Mutating a nanobody against an Actinopolyspora glutaredoxin-like domain

The target is a glutaredoxin-like domain from Actinopolyspora: MSETATHEVTLLVRRDCPACDTAAAEIDGVCSEMGVSWSTSDVDADAELRAEYGDRVPVILVDGVEHGFWKVEPQRLRAALAR

Starting nanobody, numbered sequentially like the target: QVQLAETGGGLVQPGGARTLSCAASESISSFNMVGWYRQAPGKPRELVAEIASDGITRYGDSLKGRFTISRDNAANTVNLQMNNLAPEDTALYYCNAERWDDASYEDYWGQGTQVTVSS

All structures and binding effects here are predicted by computer, not measured in a laboratory.

Q: What does I56→F/A103→N do to the starting nanobody, the first reference? In its CDR2 loop, I56 rests on target F69 and W70; in CDR3, A103 grazes target Q75.

A: Predicted affinity decreases. The variant cannot be placed reliably, so its contacts are unknown. A rigid phenyl ring may fit poorly beside the target's aromatics.

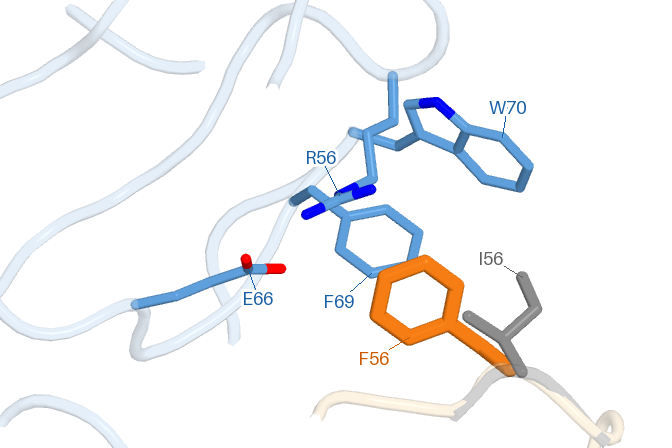
I56→F on the earlier pose near target R56, E66, F69 and W70, with the old side chain gray, the new orange and the target blue. Each close-up shows one of several predicted models, with close polar atoms joined by dashes; some don't hold up in repeat predictions, and the text doesn't count them.

Q: What about R58→Y/D101→W? Binder R58, in CDR2, lies against target F69, near the similarly charged R76. In CDR3, D101 brushes target Q75.

A: Predicted binding is reduced, with no dependable pose. Any relief of charge repulsion is perhaps outweighed by the added rings' bulk.

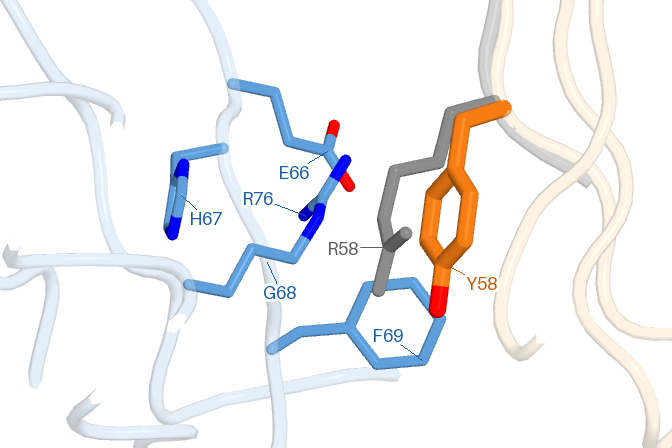
R58→Y on the earlier pose, with target E66, H67, G68, F69 and R76.

Q: CDR3 residues E98 and D107 form salt bridges with target R76 and R83, respectively. How does E98→I/D107→E fare?

A: Predicted affinity decreases, and the placement is uncertain. Isoleucine cannot pair with arginine, a plausible cause, though the longer acid at 107 may contribute.

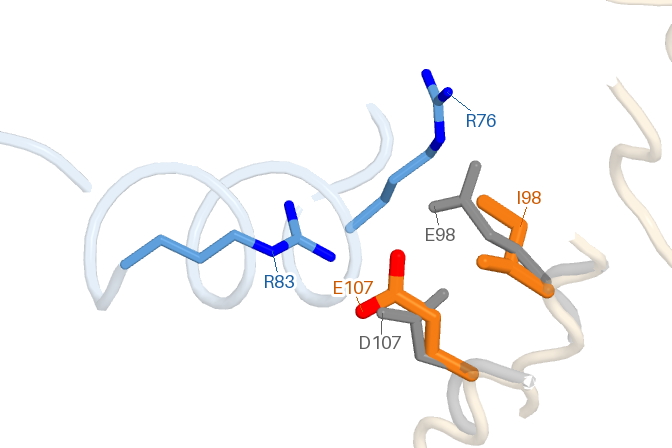
E98→I/D107→E on the earlier pose, with target R76 and R83.

Q: What follows from E50→D/I56→F in CDR2, where E50 pairs with target R76 and I56 meets target F69 and W70?

A: Predicted binding is reduced. Contacts are unresolved, but the shorter acid may not reach the arginine, or phenylalanine may fit badly.

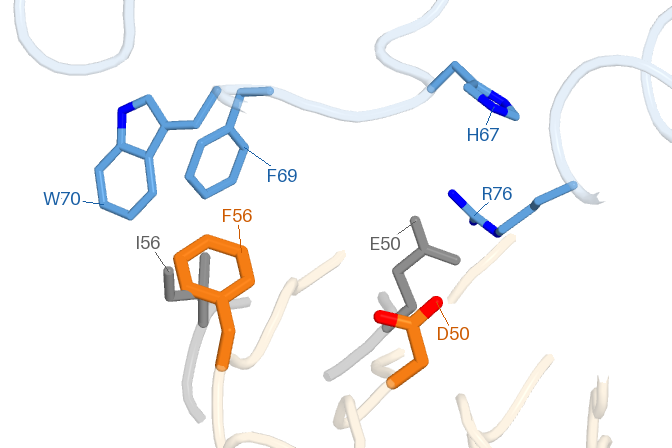
E50→D/I56→F with target H67, F69, W70 and R76.

Q: And R58→K/S104→N? Binder R58 touches target F69, while S104 in CDR3 skims target Q75.

A: Predicted affinity decreases. No clear binding mode emerges, and the old contacts do not explain the cost of these mild changes.

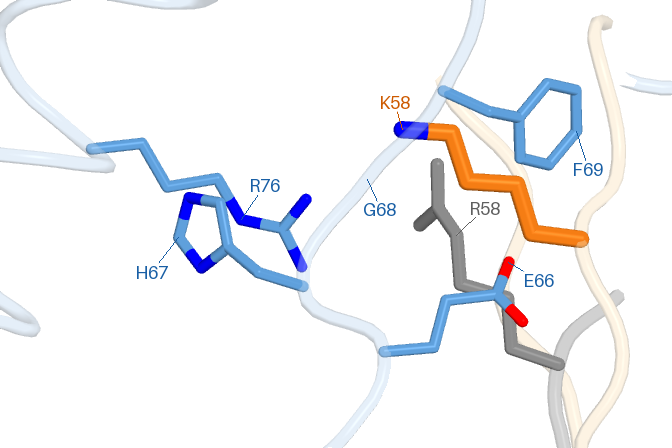
R58→K with target E66, H67, G68, F69 and R76.

Q: What happens with I56→R/A103→Q, replacing the isoleucine on target F69 and W70 and the alanine beside target Q75?

A: Predicted affinity increases, and this variant becomes the reference. Binder R56 lies along target W70 and K71, hydrogen-bonds to the F69 backbone and forms a salt bridge with E73. Binder Q103 only grazes target Q75, so arginine is the likelier contributor despite target K71's positive charge, though neither mutation is tested alone. Elsewhere, binder M33 gains contact with target R76, binder D54 pairs with target K71, and binder R58 hydrogen-bonds to target E66's backbone.

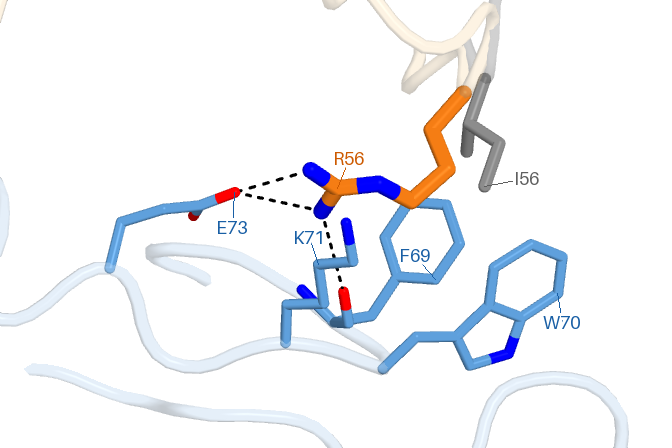
I56→R, with the old binder laid onto the new pose, beside target F69, W70, K71 and E73.

Q: How does R56→K/R58→H/Y105→F compare? Binder R56 spans target F69, W70, K71 and E73; binder R58 hydrogen-bonds to the backbone of target E66 and H67; CDR3's Y105 covers target R76 and A79.

A: Predicted binding is greatly reduced, without a trustworthy pose. Each replacement offers less hydrogen bonding, which may matter despite the family resemblance.

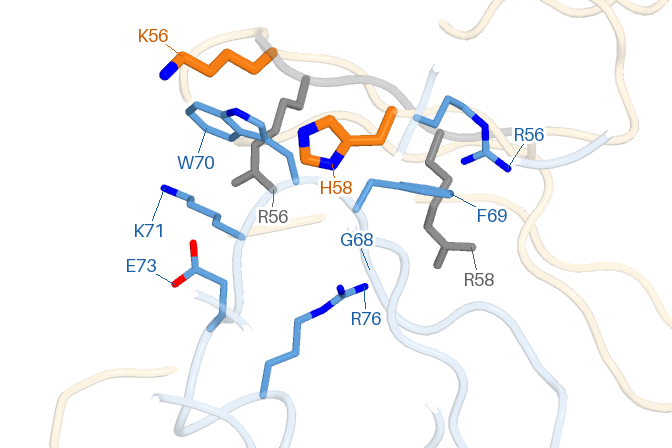
R56→K/R58→H with target R56, G68, F69, W70, K71, E73 and R76.

Q: What does Y105→W do alone, where tyrosine sits against the target's helical R76 and A79?

A: Predicted affinity decreases sharply. The pose is uncertain, but the larger indole probably fits this helix surface poorly.

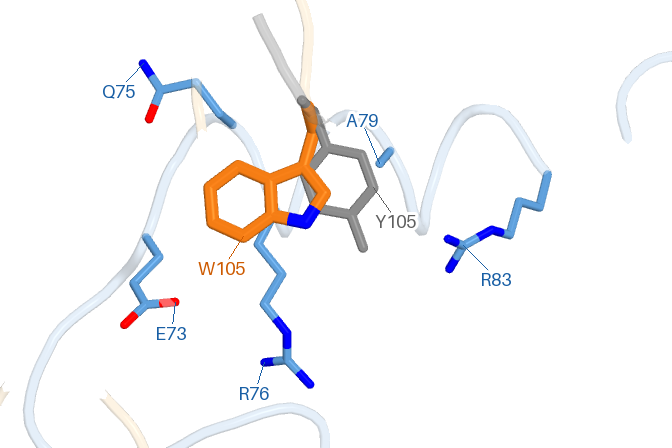
Y105→W with target E73, Q75, R76, A79 and R83.

Q: CDR2's D54 pairs with target K71, and CDR3's D102 makes a backbone hydrogen bond to target Q75. What comes of D54→S/D102→G?

A: Predicted binding is strongly reduced, leaving no reliable contacts to inspect. Serine cannot keep the salt bridge, and glycine may loosen CDR3; either could be responsible.

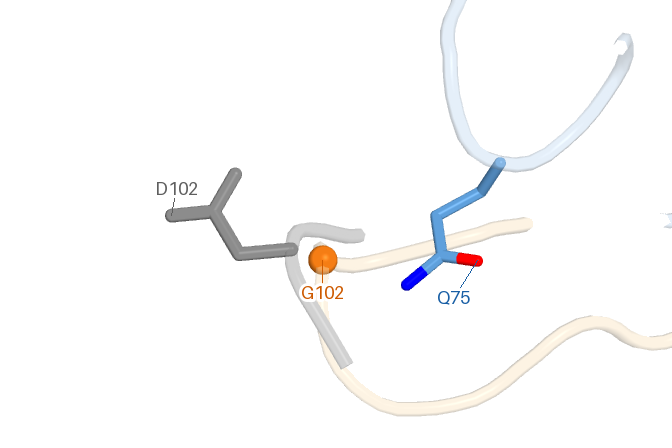
D102→G on the earlier pose, with target Q75.

Q: What about S104→L/Y105→E, replacing the serine near target Q75 and the tyrosine on target R76 and A79?

A: There is a large decrease in predicted affinity, and no settled pose. Although glutamate complements arginine in charge, it may not make up for the lost ring. Leucine's share is unknown.

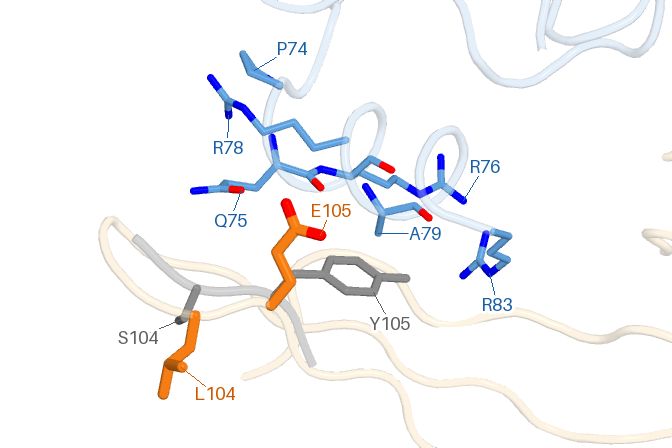
S104→L/Y105→E on the earlier pose, with target P74, Q75, R76, R78, A79 and R83.

Q: CDR1's M33 leans on target R76, while binder D101 hardly reaches target Q75. How does M33→D/D101→N fare?

A: Predicted binding is much reduced, and the complex is poorly defined. A short acid may lose methionine's packing, though neutralizing position 101 could also matter.

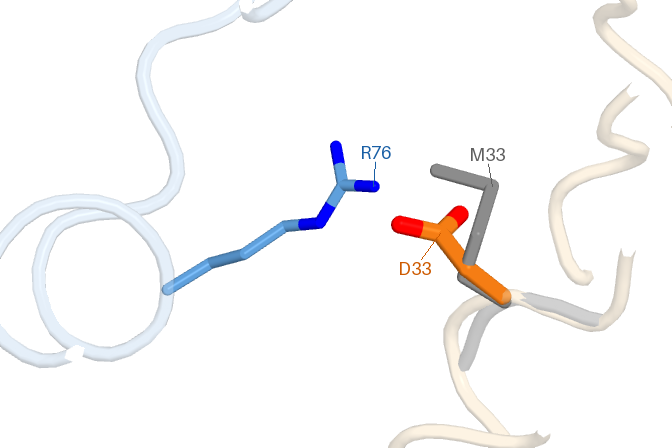
M33→D on the earlier pose, with target R76.

Q: What does Q103→Y do, given that glutamine only brushes target Q75?

A: Predicted binding is improved, making this the reference. Tyrosine's contact with target Q75 is just as marginal, so the contacts do not explain the gain.

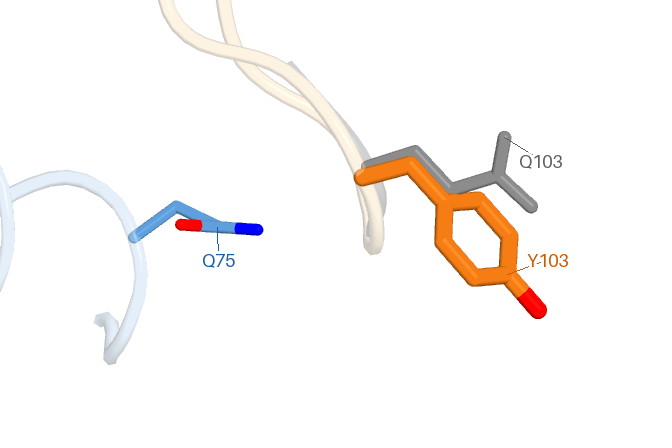
Q103→Y with target Q75.

Q: And Y103→A/Y105→G? The first tyrosine skims target Q75; the second rests on target R76 and A79.

A: Predicted affinity decreases steeply, with no convincing placement. Losing the ring against the helix is a likely cause, but the favorable tyrosine at 103 goes too.

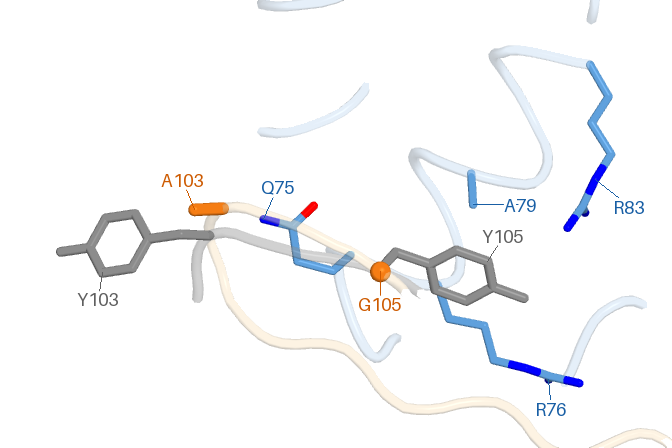
Y103→A/Y105→G on the earlier pose, with target Q75, R76, A79 and R83.

Q: What results from D102→L/Y105→E, at the backbone link to target Q75 and the ring on target R76 and A79?

A: Predicted binding is greatly reduced, and the contacts are undetermined. Both variants carrying Y105→E suffer, which suggests a need for tyrosine without clearing leucine.

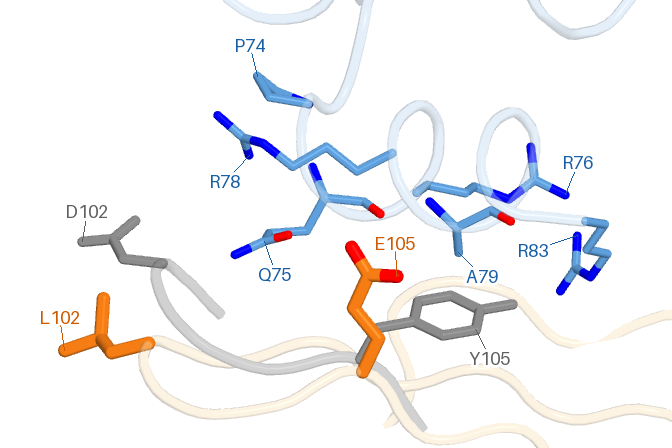
D102→L/Y105→E on the earlier pose, with target P74, Q75, R76, R78, A79 and R83.

Q: How does E50→W/R58→L/D102→N compare? Binder E50 pairs with target R76. Binder R58, also near that arginine, touches target F69 and holds target E66 by a salt bridge and a hydrogen bond to its backbone. Binder D102 has the backbone link to target Q75.

A: Predicted affinity increases greatly, and the variant becomes the reference. Binder W50 lies on target G68 and F69, binder L58 meets target E66 and F69, and binder N102 keeps the backbone bond. Binder D107 regains its salt bridge with target R83, while binder E98 loses packing against target R76 but stays paired with it. Nonpolar cover around target F69, with less repulsion near R76, plausibly outweighs the lost salt bridges, though no single mutation can be credited.

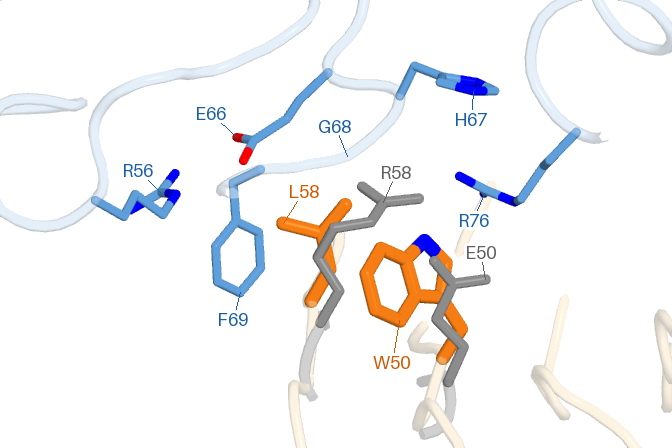
E50→W/R58→L with target R56, E66, H67, G68, F69 and R76.

Q: What happens when E98→D/D107→F replaces the acids paired with target R76 and R83?

A: Predicted binding is sharply reduced, with no credible pose. Shortening one acid and removing the other may break both salt bridges.

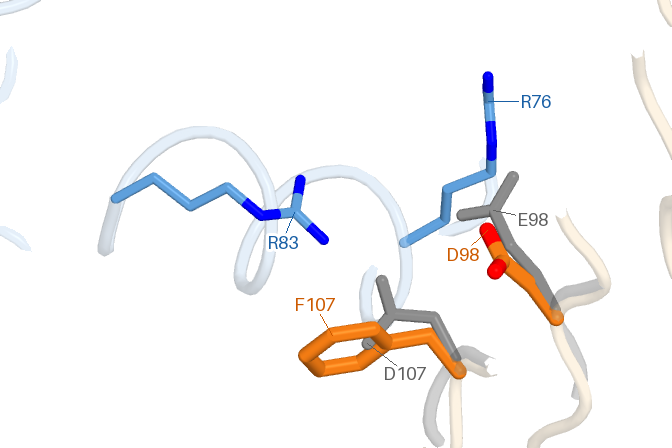
E98→D/D107→F on the earlier pose, with target R76 and R83.

Q: What about W50→E/R56→S/N102→D? Binder W50 covers target G68 and F69; binder R56 engages target F69, W70, K71 and E73; binder N102 has the backbone bond to target Q75.

A: Predicted affinity decreases greatly, and the arrangement is uncertain. Losing both large CDR2 side chains probably uncovers the target's aromatics, though the three effects cannot be separated.

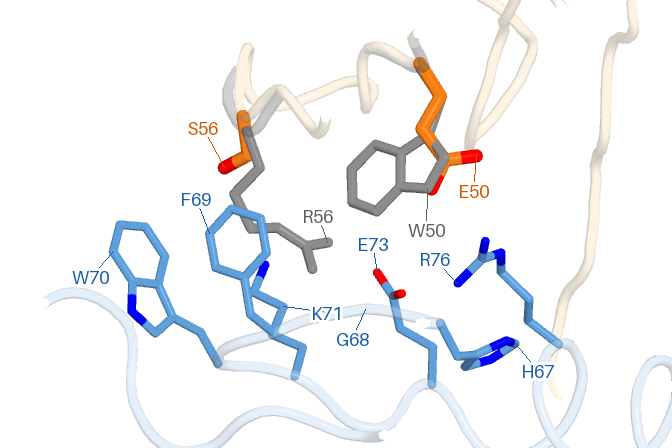
W50→E/R56→S on the earlier pose, with target H67, G68, F69, W70, K71, E73 and R76.

The best design overall carries E50→W/I56→R/R58→L/D102→N/A103→Y, with predicted binding greatly improved over the start: QVQLAETGGGLVQPGGARTLSCAASESISSFNMVGWYRQAPGKPRELVAWIASDGRTLYGDSLKGRFTISRDNAANTVNLQMNNLAPEDTALYYCNAERWDNYSYEDYWGQGTQVTVSS

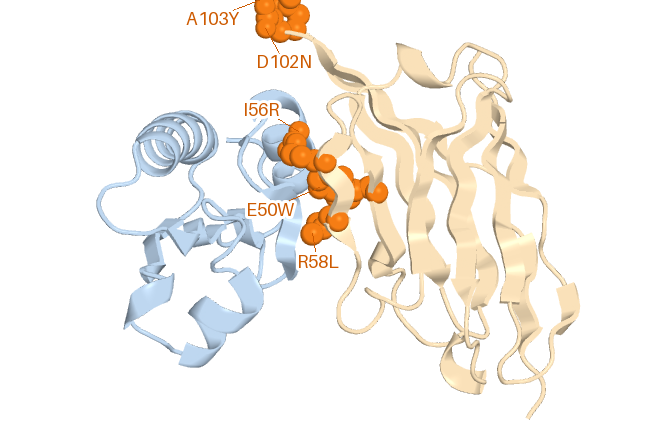
The final complex, with the target pale blue, the binder pale orange and side chains that differ from the start as orange spheres.

Q: What does this target want from a binder?

A: In CDR2, the predictions favor nonpolar W50 and L58 around target F69, an arginine at 56 reaching across target W70 to E73, and an acid at 54 facing target K71. Along the target helix, they favor acids at 98 and 107 for target R76 and R83, methionine at 33, and tyrosine at 105, which in the final model covers target R76 and A79 and hydrogen-bonds to R83. Binder W100, never varied, contacts target E73, Q75 and R76. Binder N102 keeps a backbone bond, and Y103 is favored for unclear reasons.

The predictions argue against replacing binder Y105, even with tryptophan, against phenylalanine at 56, and against disturbing the acids at 54, 98 and 107. New acids near target R76 are not favored merely for their charge. Most of these preferences come from combined mutations, so they are firmer for the sets than for any one residue.